The target is a DUF6869 domain-containing protein from Verrucomicrobiae.

Target sequence: MDLPQPTVEELAASWLSGEDYTMSDGVFDAPEMAWQAILKIMQHALTDKQLALLAAGPLETLLAHHGVEFIDRIEAEAKRSPSFAHLLGGVWRREMDPALWQRVQTARGGKSW

Starting minibinder: SNVTREEIKEKLKEVLGDMLSDEEIEDAVDALVEKYGDGMTEFQLEVEIRVLPLEIRPERAKQ

The predicted pose of the binder on its target:
């Protein structure tokens, strides 16, 4: 048996502790787990710096590499959660095509940060 | 590799130039250089740029 794979809870806790900034590996290889970890992290009270790290790192990377797959869920979560809509304000367009970027901007419901 | 003072300034102008005056940009560059010395990475810069509007305009950042 290979080493155990981390749970969503373990991935979120590792990110929150600052020990594991490699969630980008998880976003590339296991985007579903990364998505669930982002949602778990958002259940915590986050500092402005943590919000910026979450937006600039895992969420932006998820959108850049898997955005078409996740945009429906991102829109639904932004509608459900004002905190998540606020988090989207920290996401830069990067190389997102215009259709995806427009949906992100609409989902956040306001100005970028 | 780490970003230079000039790279910090140019990125701040690019992202926040419509929000900040040239003097405010210089002050922000000075503060970031003081905070990180010569050790700021590109990722750290991008995170700090996102935090600046939250600190300058607190009512925009709050729910």
């Amino acid at each position: 048996m290979d080493l155990p794979q981390p749970t969503v809870e373990e991935l979120a806790a590792s990110w929150l502790s600052g020990e594991d900034y490699t969630m980008s590996d998880g976003v590339f290889d296991a985007p579903e787990m990364a998505w669930q970890a982002i949602l778990k992290i958002m259940q915590h009270a986050l500092t402005d710096k943590q919000l910026a790290l979450l937006a600039a790192g895992p969420l932006e990377t998820l959108l850049a590499h898997h955005g078409v797959e996740f945009i429906d869920r991102i829109e639904a979560e932004a509608k459900r959660s004002p905190s998540f809509a606020h988090l989207l304000g920290g996401v830069w367009r990067r190389e997102m095509d215009p259709a995806l970027w427009q949906r992100v901007q609409t989902a956040r419901g306001g100005k970028s940060w | 590799s780490n970003v230079t003072r000039e790279e910090i300034k140019e990125k701040l102008k690019e992202v926040l130039g419509d929000m900040l005056s040239d003097e405010e940009i210089e002050d922000a560059v000075d503060a970031l250089v003081e905070k990180y010395g010569d050790g700021m990475t590109e990722f750290q810069l991008e995170v700090e740029i996102r935090v600046l509007p939250l600190e300058i305009r607190p009512e925009r950042a709050k729910q």

All structures and effects described here come from computation, not from experiment.

What does Ala61Thr do to the starting binder? The predicted effect is negative. Ala61, in the third helix, has no steady contact with the target, yet the threonine design cannot be placed with confidence. The contacts offer no explanation, and the starting design remains the incumbent, the best so far.

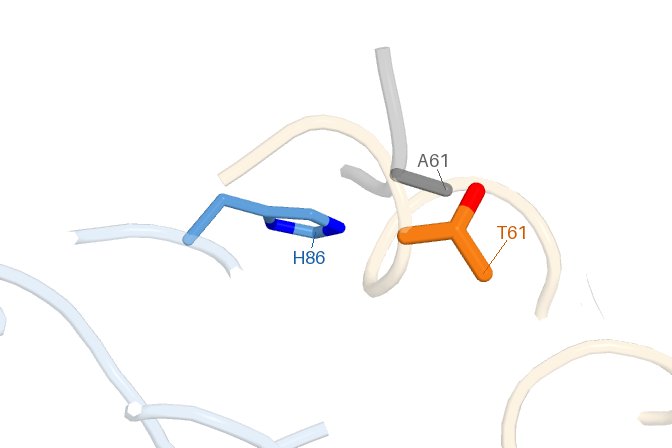
Ala61Thr and target His86, with the old side chain gray, the new one orange and target residues blue, as in all the close-ups. Each close-up shows one of several predicted models, with close polar atoms joined by dashes; the text goes by what most predictions agree on, which may be fewer bonds.

How does Pro53Ala, in the same helix, fare? Its predicted effect is strongly positive. Alanine rests against target Trp113 as proline did, and binder Arg50 gains a contact with target Ala52. Proline lacks the backbone NH used in helical hydrogen bonds, so replacing it may let the helix sit better. This design becomes the incumbent.

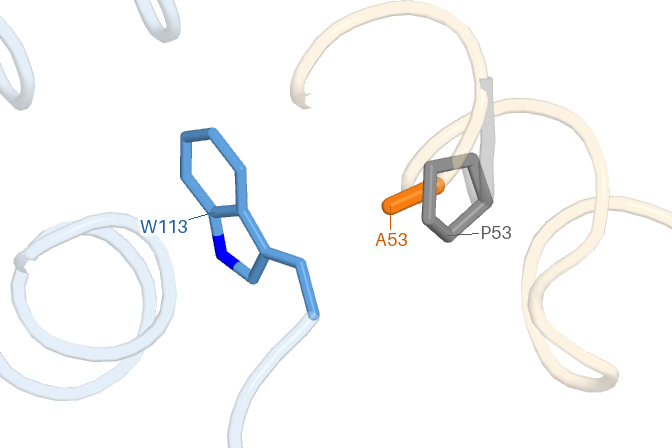
Pro53Ala with target Trp113.

What happens with Arg57Asn, a turn further along? The predicted effect is strongly negative. Arginine lies against target Trp113, while the asparagine design has no reliable pose. Losing that contact may matter in this setting, but the cause is uncertain. Arg57 stays.

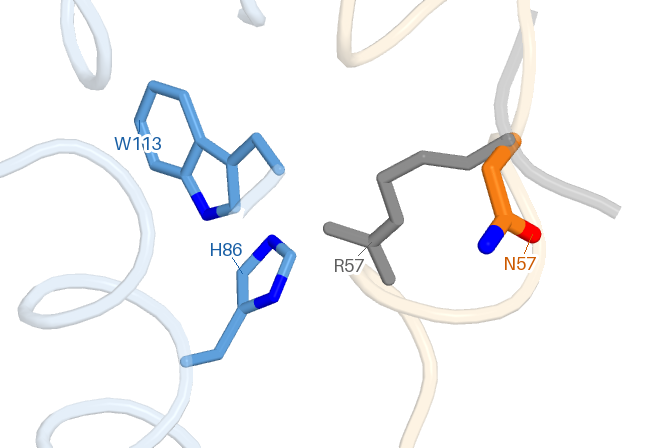
Arg57Asn overlaid on the earlier pose, with target His86 and Trp113.

And Pro58Glu, next door? Here the predicted effect is positive. Proline made no steady contact, and glutamate brings a negative charge near target Asp48, which would ordinarily be unfavorable. Elsewhere, binder Phe43 gains a contact with target Thr22, but the contacts do not clearly explain the gain. Glu58 joins Ala53 in the incumbent.

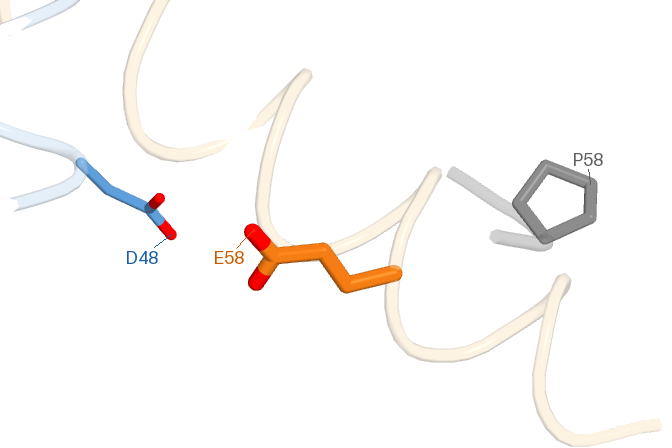
Pro58Glu with target Asp48, the old binder overlaid on the new pose.

What comes of combining Phe43Val, Ile49Leu and Arg57Lys in the third helix? The predicted effect is heavily negative, and no dependable pose emerges. In the incumbent, Phe43 covers target Thr22, Leu53, Ala56 and Gly57, Ile49 leans on target Trp92, and Arg57 only grazes the target. Valine may be too small to replace the ring, but no single substitution can be blamed. None is kept.

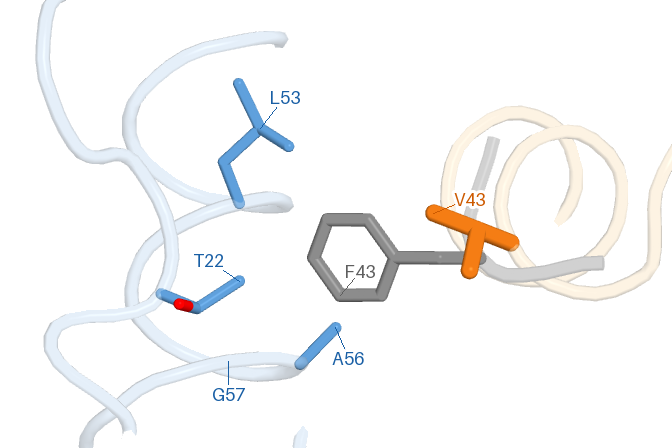
Phe43Val with target Thr22, Leu53, Ala56 and Gly57.

How does the interface respond to Glu46Lys? With a large negative predicted effect. Glu46, in the third helix, touches target Trp92 and forms a salt bridge with target Arg94. Lysine keeps the tryptophan contact but cannot pair with another positive charge, so the lost bridge is the likely cost. Binder Arg50 is no longer close to target Arg94, but any relief from that repulsion does not compensate. Glu46 is retained.

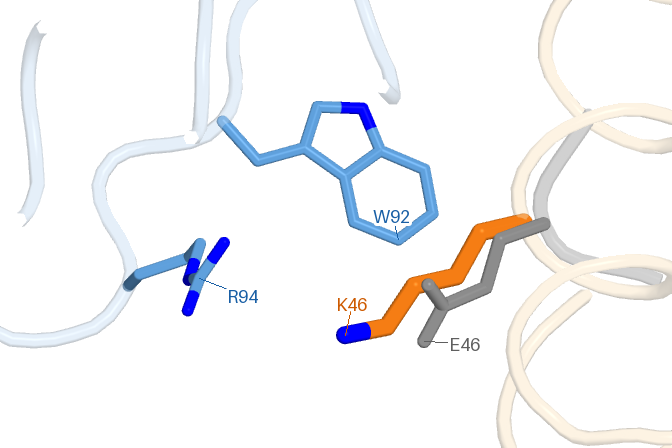
Glu46Lys with target Trp92 and Arg94.

What does Glu58Leu bring? A strongly negative predicted effect. The like-charge pairing with target Asp48 disappears, but leucine finds no steady contact of its own. Since neither residue is proline, proline removal alone seems not to explain the earlier gain here. The contacts leave the preference for glutamate unexplained, and it stays.

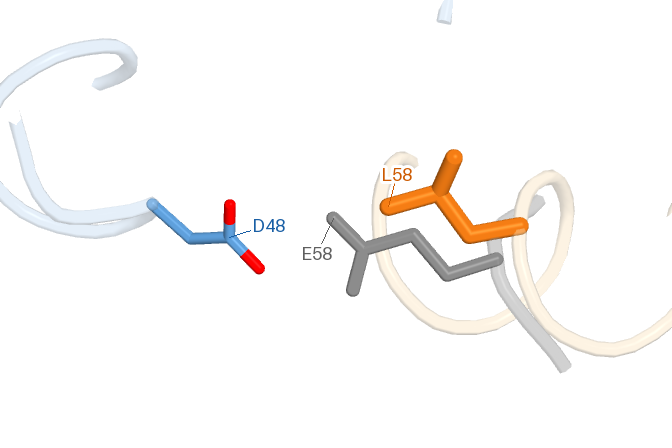
Glu58Leu with target Asp48.

How do Tyr36Trp, Arg57Val and Glu58Trp perform together? Their predicted effect is sharply negative, and the binder adopts a different pose. Tyr36, in the second helix, only brushed target Lys49, whereas Trp36 lies against target Ser24 and Phe28. Trp58 meets target Asp48, Lys49 and Ala52, while Val57 has no steady partner. New contacts need not mean a better interface when the whole binder shifts. The incumbent stands.

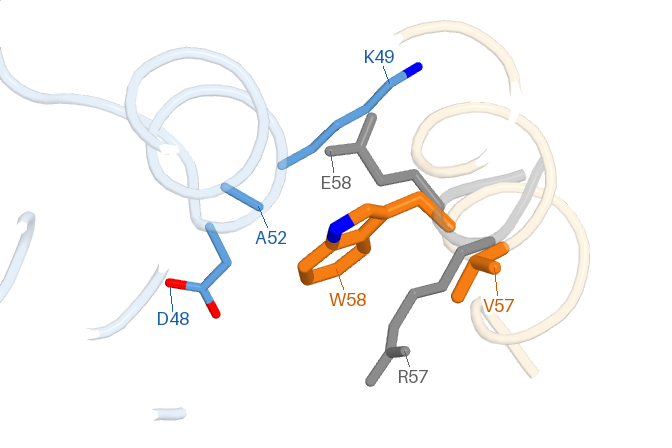
Glu58Trp and Arg57Val with target Asp48, Lys49 and Ala52, the old binder overlaid on the new pose.

What about Phe43Met, Val51Asp and Glu55Leu, all in the third helix? The predicted effect is strongly negative, with no trustworthy placement. The design gives up the ring at 43, puts a charge where Val51 rested against target Lys49, and replaces a glutamate that scarcely reached target Asp48. Aspartate might in principle pair with that lysine, but the separate effects cannot be resolved. All are dropped.

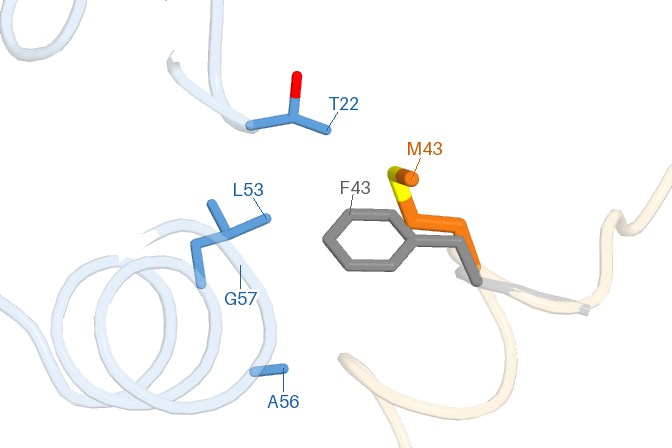
Phe43Met overlaid on the earlier pose, with target Thr22, Leu53, Ala56 and Gly57.

Does Arg57Met make a difference? The predicted effect is essentially neutral. In the incumbent, arginine only skims target His86, Lys111, Ser112 and Trp113. Methionine settles against that tryptophan, while binder Phe43 loses touch with target Thr22. A positive charge at 57 therefore seems dispensable, though the incumbent is unchanged.

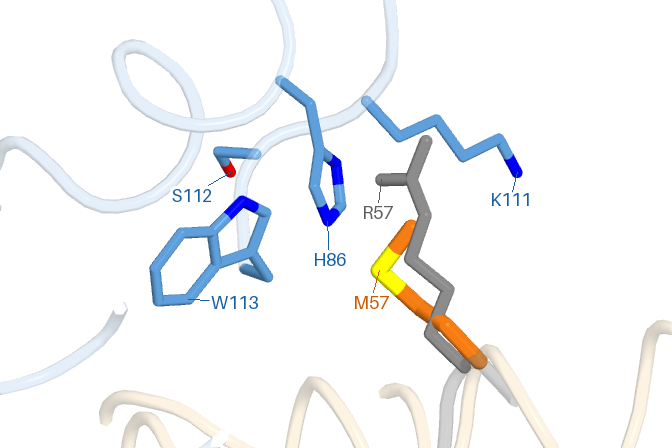
Arg57Met with target His86, Lys111, Ser112 and Trp113.

Where do Glu46Met, Ile49Thr and Val51Ile lead? To a strongly negative predicted effect, and to a design whose pose is uncertain. Methionine cannot form the salt bridge to target Arg94, threonine offers target Trp92 less nonpolar surface, and isoleucine adds bulk where valine met target Lys49. The result fits the earlier loss at 46 without isolating it. The set is discarded.

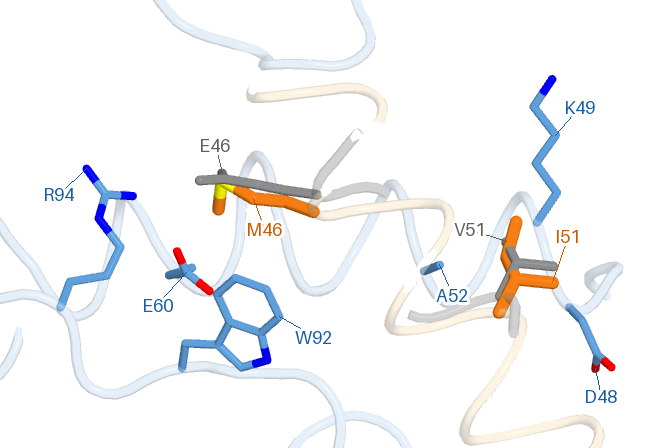
Glu46Met and Val51Ile with target residues including Lys49, Trp92 and Arg94.

What is the result of Arg50Tyr? The predicted effect is severely negative, with no convincing pose. From the third helix, Arg50 lies against target Ala52, Ala56, Trp92 and Trp113, forms a salt bridge with target Glu60, and hydrogen-bonds to the backbone of target Gly90. Tyrosine could pack against aromatic rings but lacks arginine's charged tip, which probably matters here. Arg50 remains.

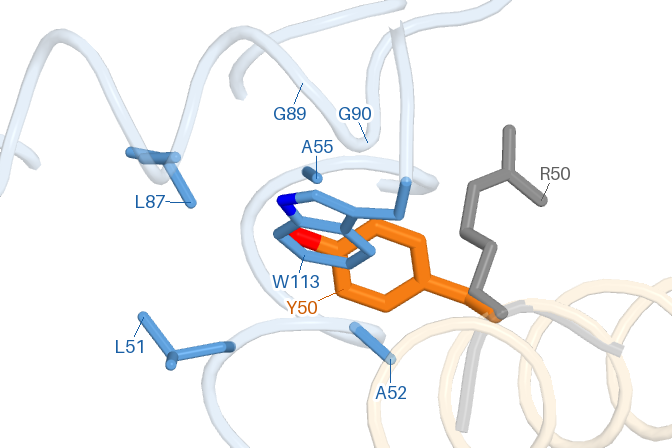
Arg50Tyr overlaid on the earlier pose, with target residues including Ala52, Gly90 and Trp113.

How does Phe43Arg turn out? Its predicted effect is strongly negative. Where phenylalanine sat snugly on target Thr22, Leu53, Ala56 and Gly57, arginine makes only glancing contact with target Tyr21, Ala56 and Gly57. Binder Arg50 also loses its contact with target Ala52. This largely nonpolar patch seems to suit a flat ring better than a flexible, charged chain, and Phe43 is kept.

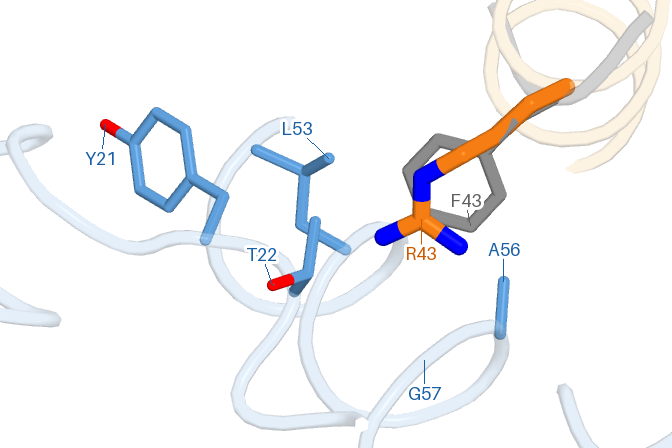
Phe43Arg with target Tyr21, Thr22, Leu53, Ala56 and Gly57.

What follows from Lys11Thr, Arg50Val and Val51Ile? A large negative predicted effect, with the binder's position left in doubt. Lys11 reached from the first helix to target Trp92, and Val51 touched target Lys49. Valine at 50 cannot reproduce arginine's bonds to target Glu60 and Gly90, a plausible cause, although the other substitutions may contribute. The incumbent holds.

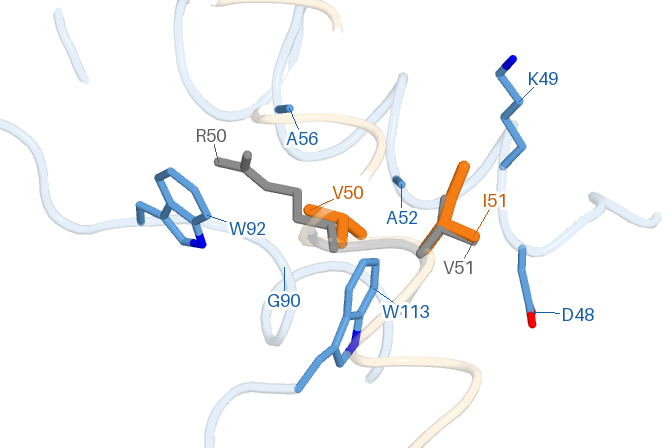
Arg50Val and Val51Ile overlaid on the earlier pose, with target residues including Lys49, Gly90, Trp92 and Trp113.

What do Met19Gln, Ala53Met and Arg57Asn do as a group? The predicted effect is positive. Met19, in a loop, grazed target Trp113, and glutamine has no steady contact. Met53 lies against that tryptophan as alanine did, perhaps covering it more fully, while Asn57 only brushes it. Credit cannot be assigned to any one substitution, but Asn57, costly in an earlier design, is tolerated in this setting. All three enter the new incumbent.

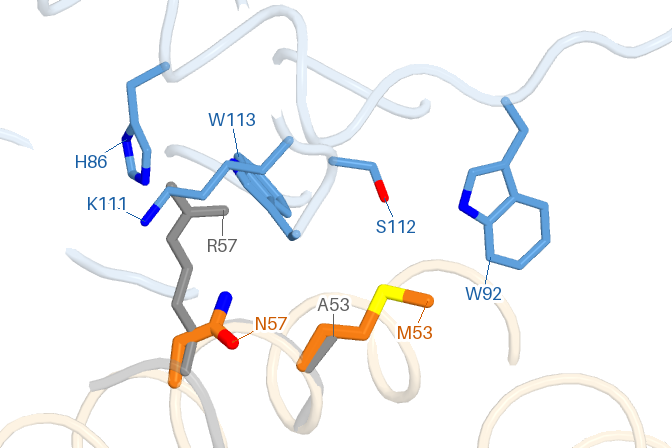
Arg57Asn and Ala53Met with target residues including His86, Trp92 and Trp113.

How does this incumbent take Arg50Leu? The predicted effect is strongly negative. Leucine touches target Ala52, Ala56, Gly90 and Trp113, but the salt bridge, the backbone hydrogen bond and the contact with target Trp92 are gone. Binder Glu46 now meets target Ala56 and sits near the like charge of target Glu60. Binder Val47 loses target Lys49 and Ala52, and binder Glu48 loses its salt bridge to that lysine. Nonpolar packing alone appears insufficient, so arginine stays.

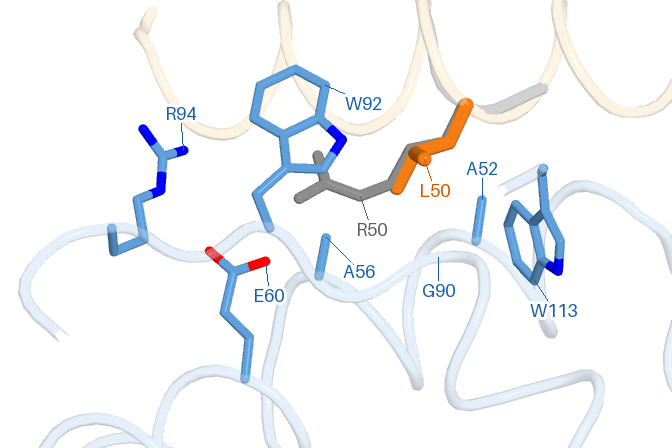
Arg50Leu with target residues including Glu60, Gly90, Trp92 and Trp113.

What happens when Tyr36His, Val47Ala and Arg50His come together? The predicted effect is heavily negative, and no pose is well supported. Tyr36 was peripheral, but Val47, in the third helix, nestled against target Lys49, Ala52 and Leu53. Alanine offers less surface there, and histidine at 50 is shorter than arginine and usually uncharged. Either could contribute, and nothing is carried forward.

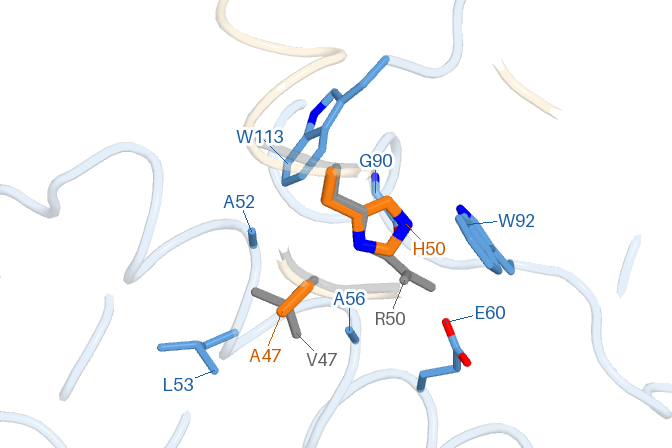
Arg50His and Val47Ala overlaid on the earlier pose, with target residues including Ala52, Leu53, Glu60 and Gly90.

And how do Glu48Ala, Arg50Glu and Leu54Val fare? Their predicted effect is strongly negative, again without a reliable pose. Alanine removes the charge that paired with target Lys49, glutamate puts an acid where arginine paired with target Glu60, and valine shortens a side chain that touched target Asp48 and Trp113. Each could hurt, but their shares are unknown. The incumbent is retained.

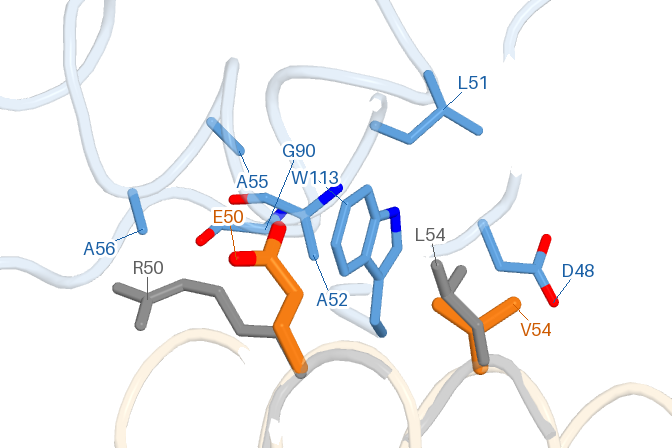
Arg50Glu and Leu54Val overlaid on the earlier pose, with target residues including Asp48, Ala52, Gly90 and Trp113.

The best design overall carries Met19Gln, Pro53Met, Arg57Asn and Pro58Glu. Its interface is modelled with confidence, and its predicted effect relative to the start is strongly positive.

Final sequence: SNVTREEIKEKLKEVLGDQLSDEEIEDAVDALVEKYGDGMTEFQLEVEIRVLMLEINEERAKQ

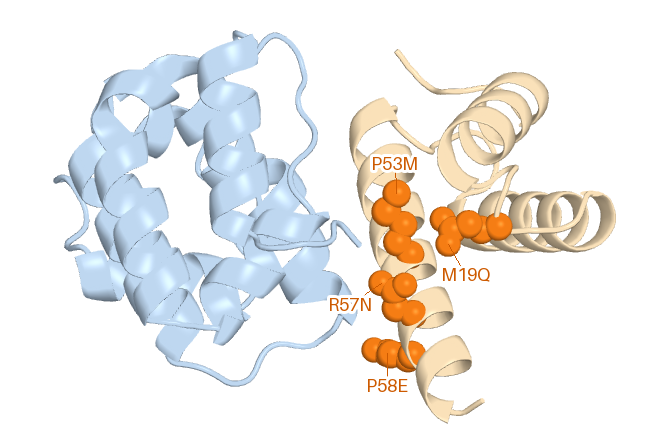
The whole final complex, with the target pale blue, the binder pale orange and side chains that differ from the start as orange spheres.

For this target, the predictions favor an interface carried by the binder's third helix. They favor arginine at 50, lying against target Trp92 and Trp113 and bonding to target Glu60 and Gly90; glutamate at 46, paired with target Arg94; and phenylalanine at 43, over target Leu53, Ala56 and Gly57. Alanine or methionine suits 53, beside target Trp113. Glutamate is preferred at 58 for reasons that remain unclear, and the choice at 57 appears to depend on the surrounding sequence.

Binder Lys11 and Ile49 against target Trp92, Val47, Glu48 and Val51 around target Lys49, and Leu54 against target Trp113 support the modelled interface, though none was changed alone. The predictions argue against replacing Arg50, reversing the charge at 46, putting arginine at 43, keeping proline at 53, or using proline or leucine at 58 or threonine at 61.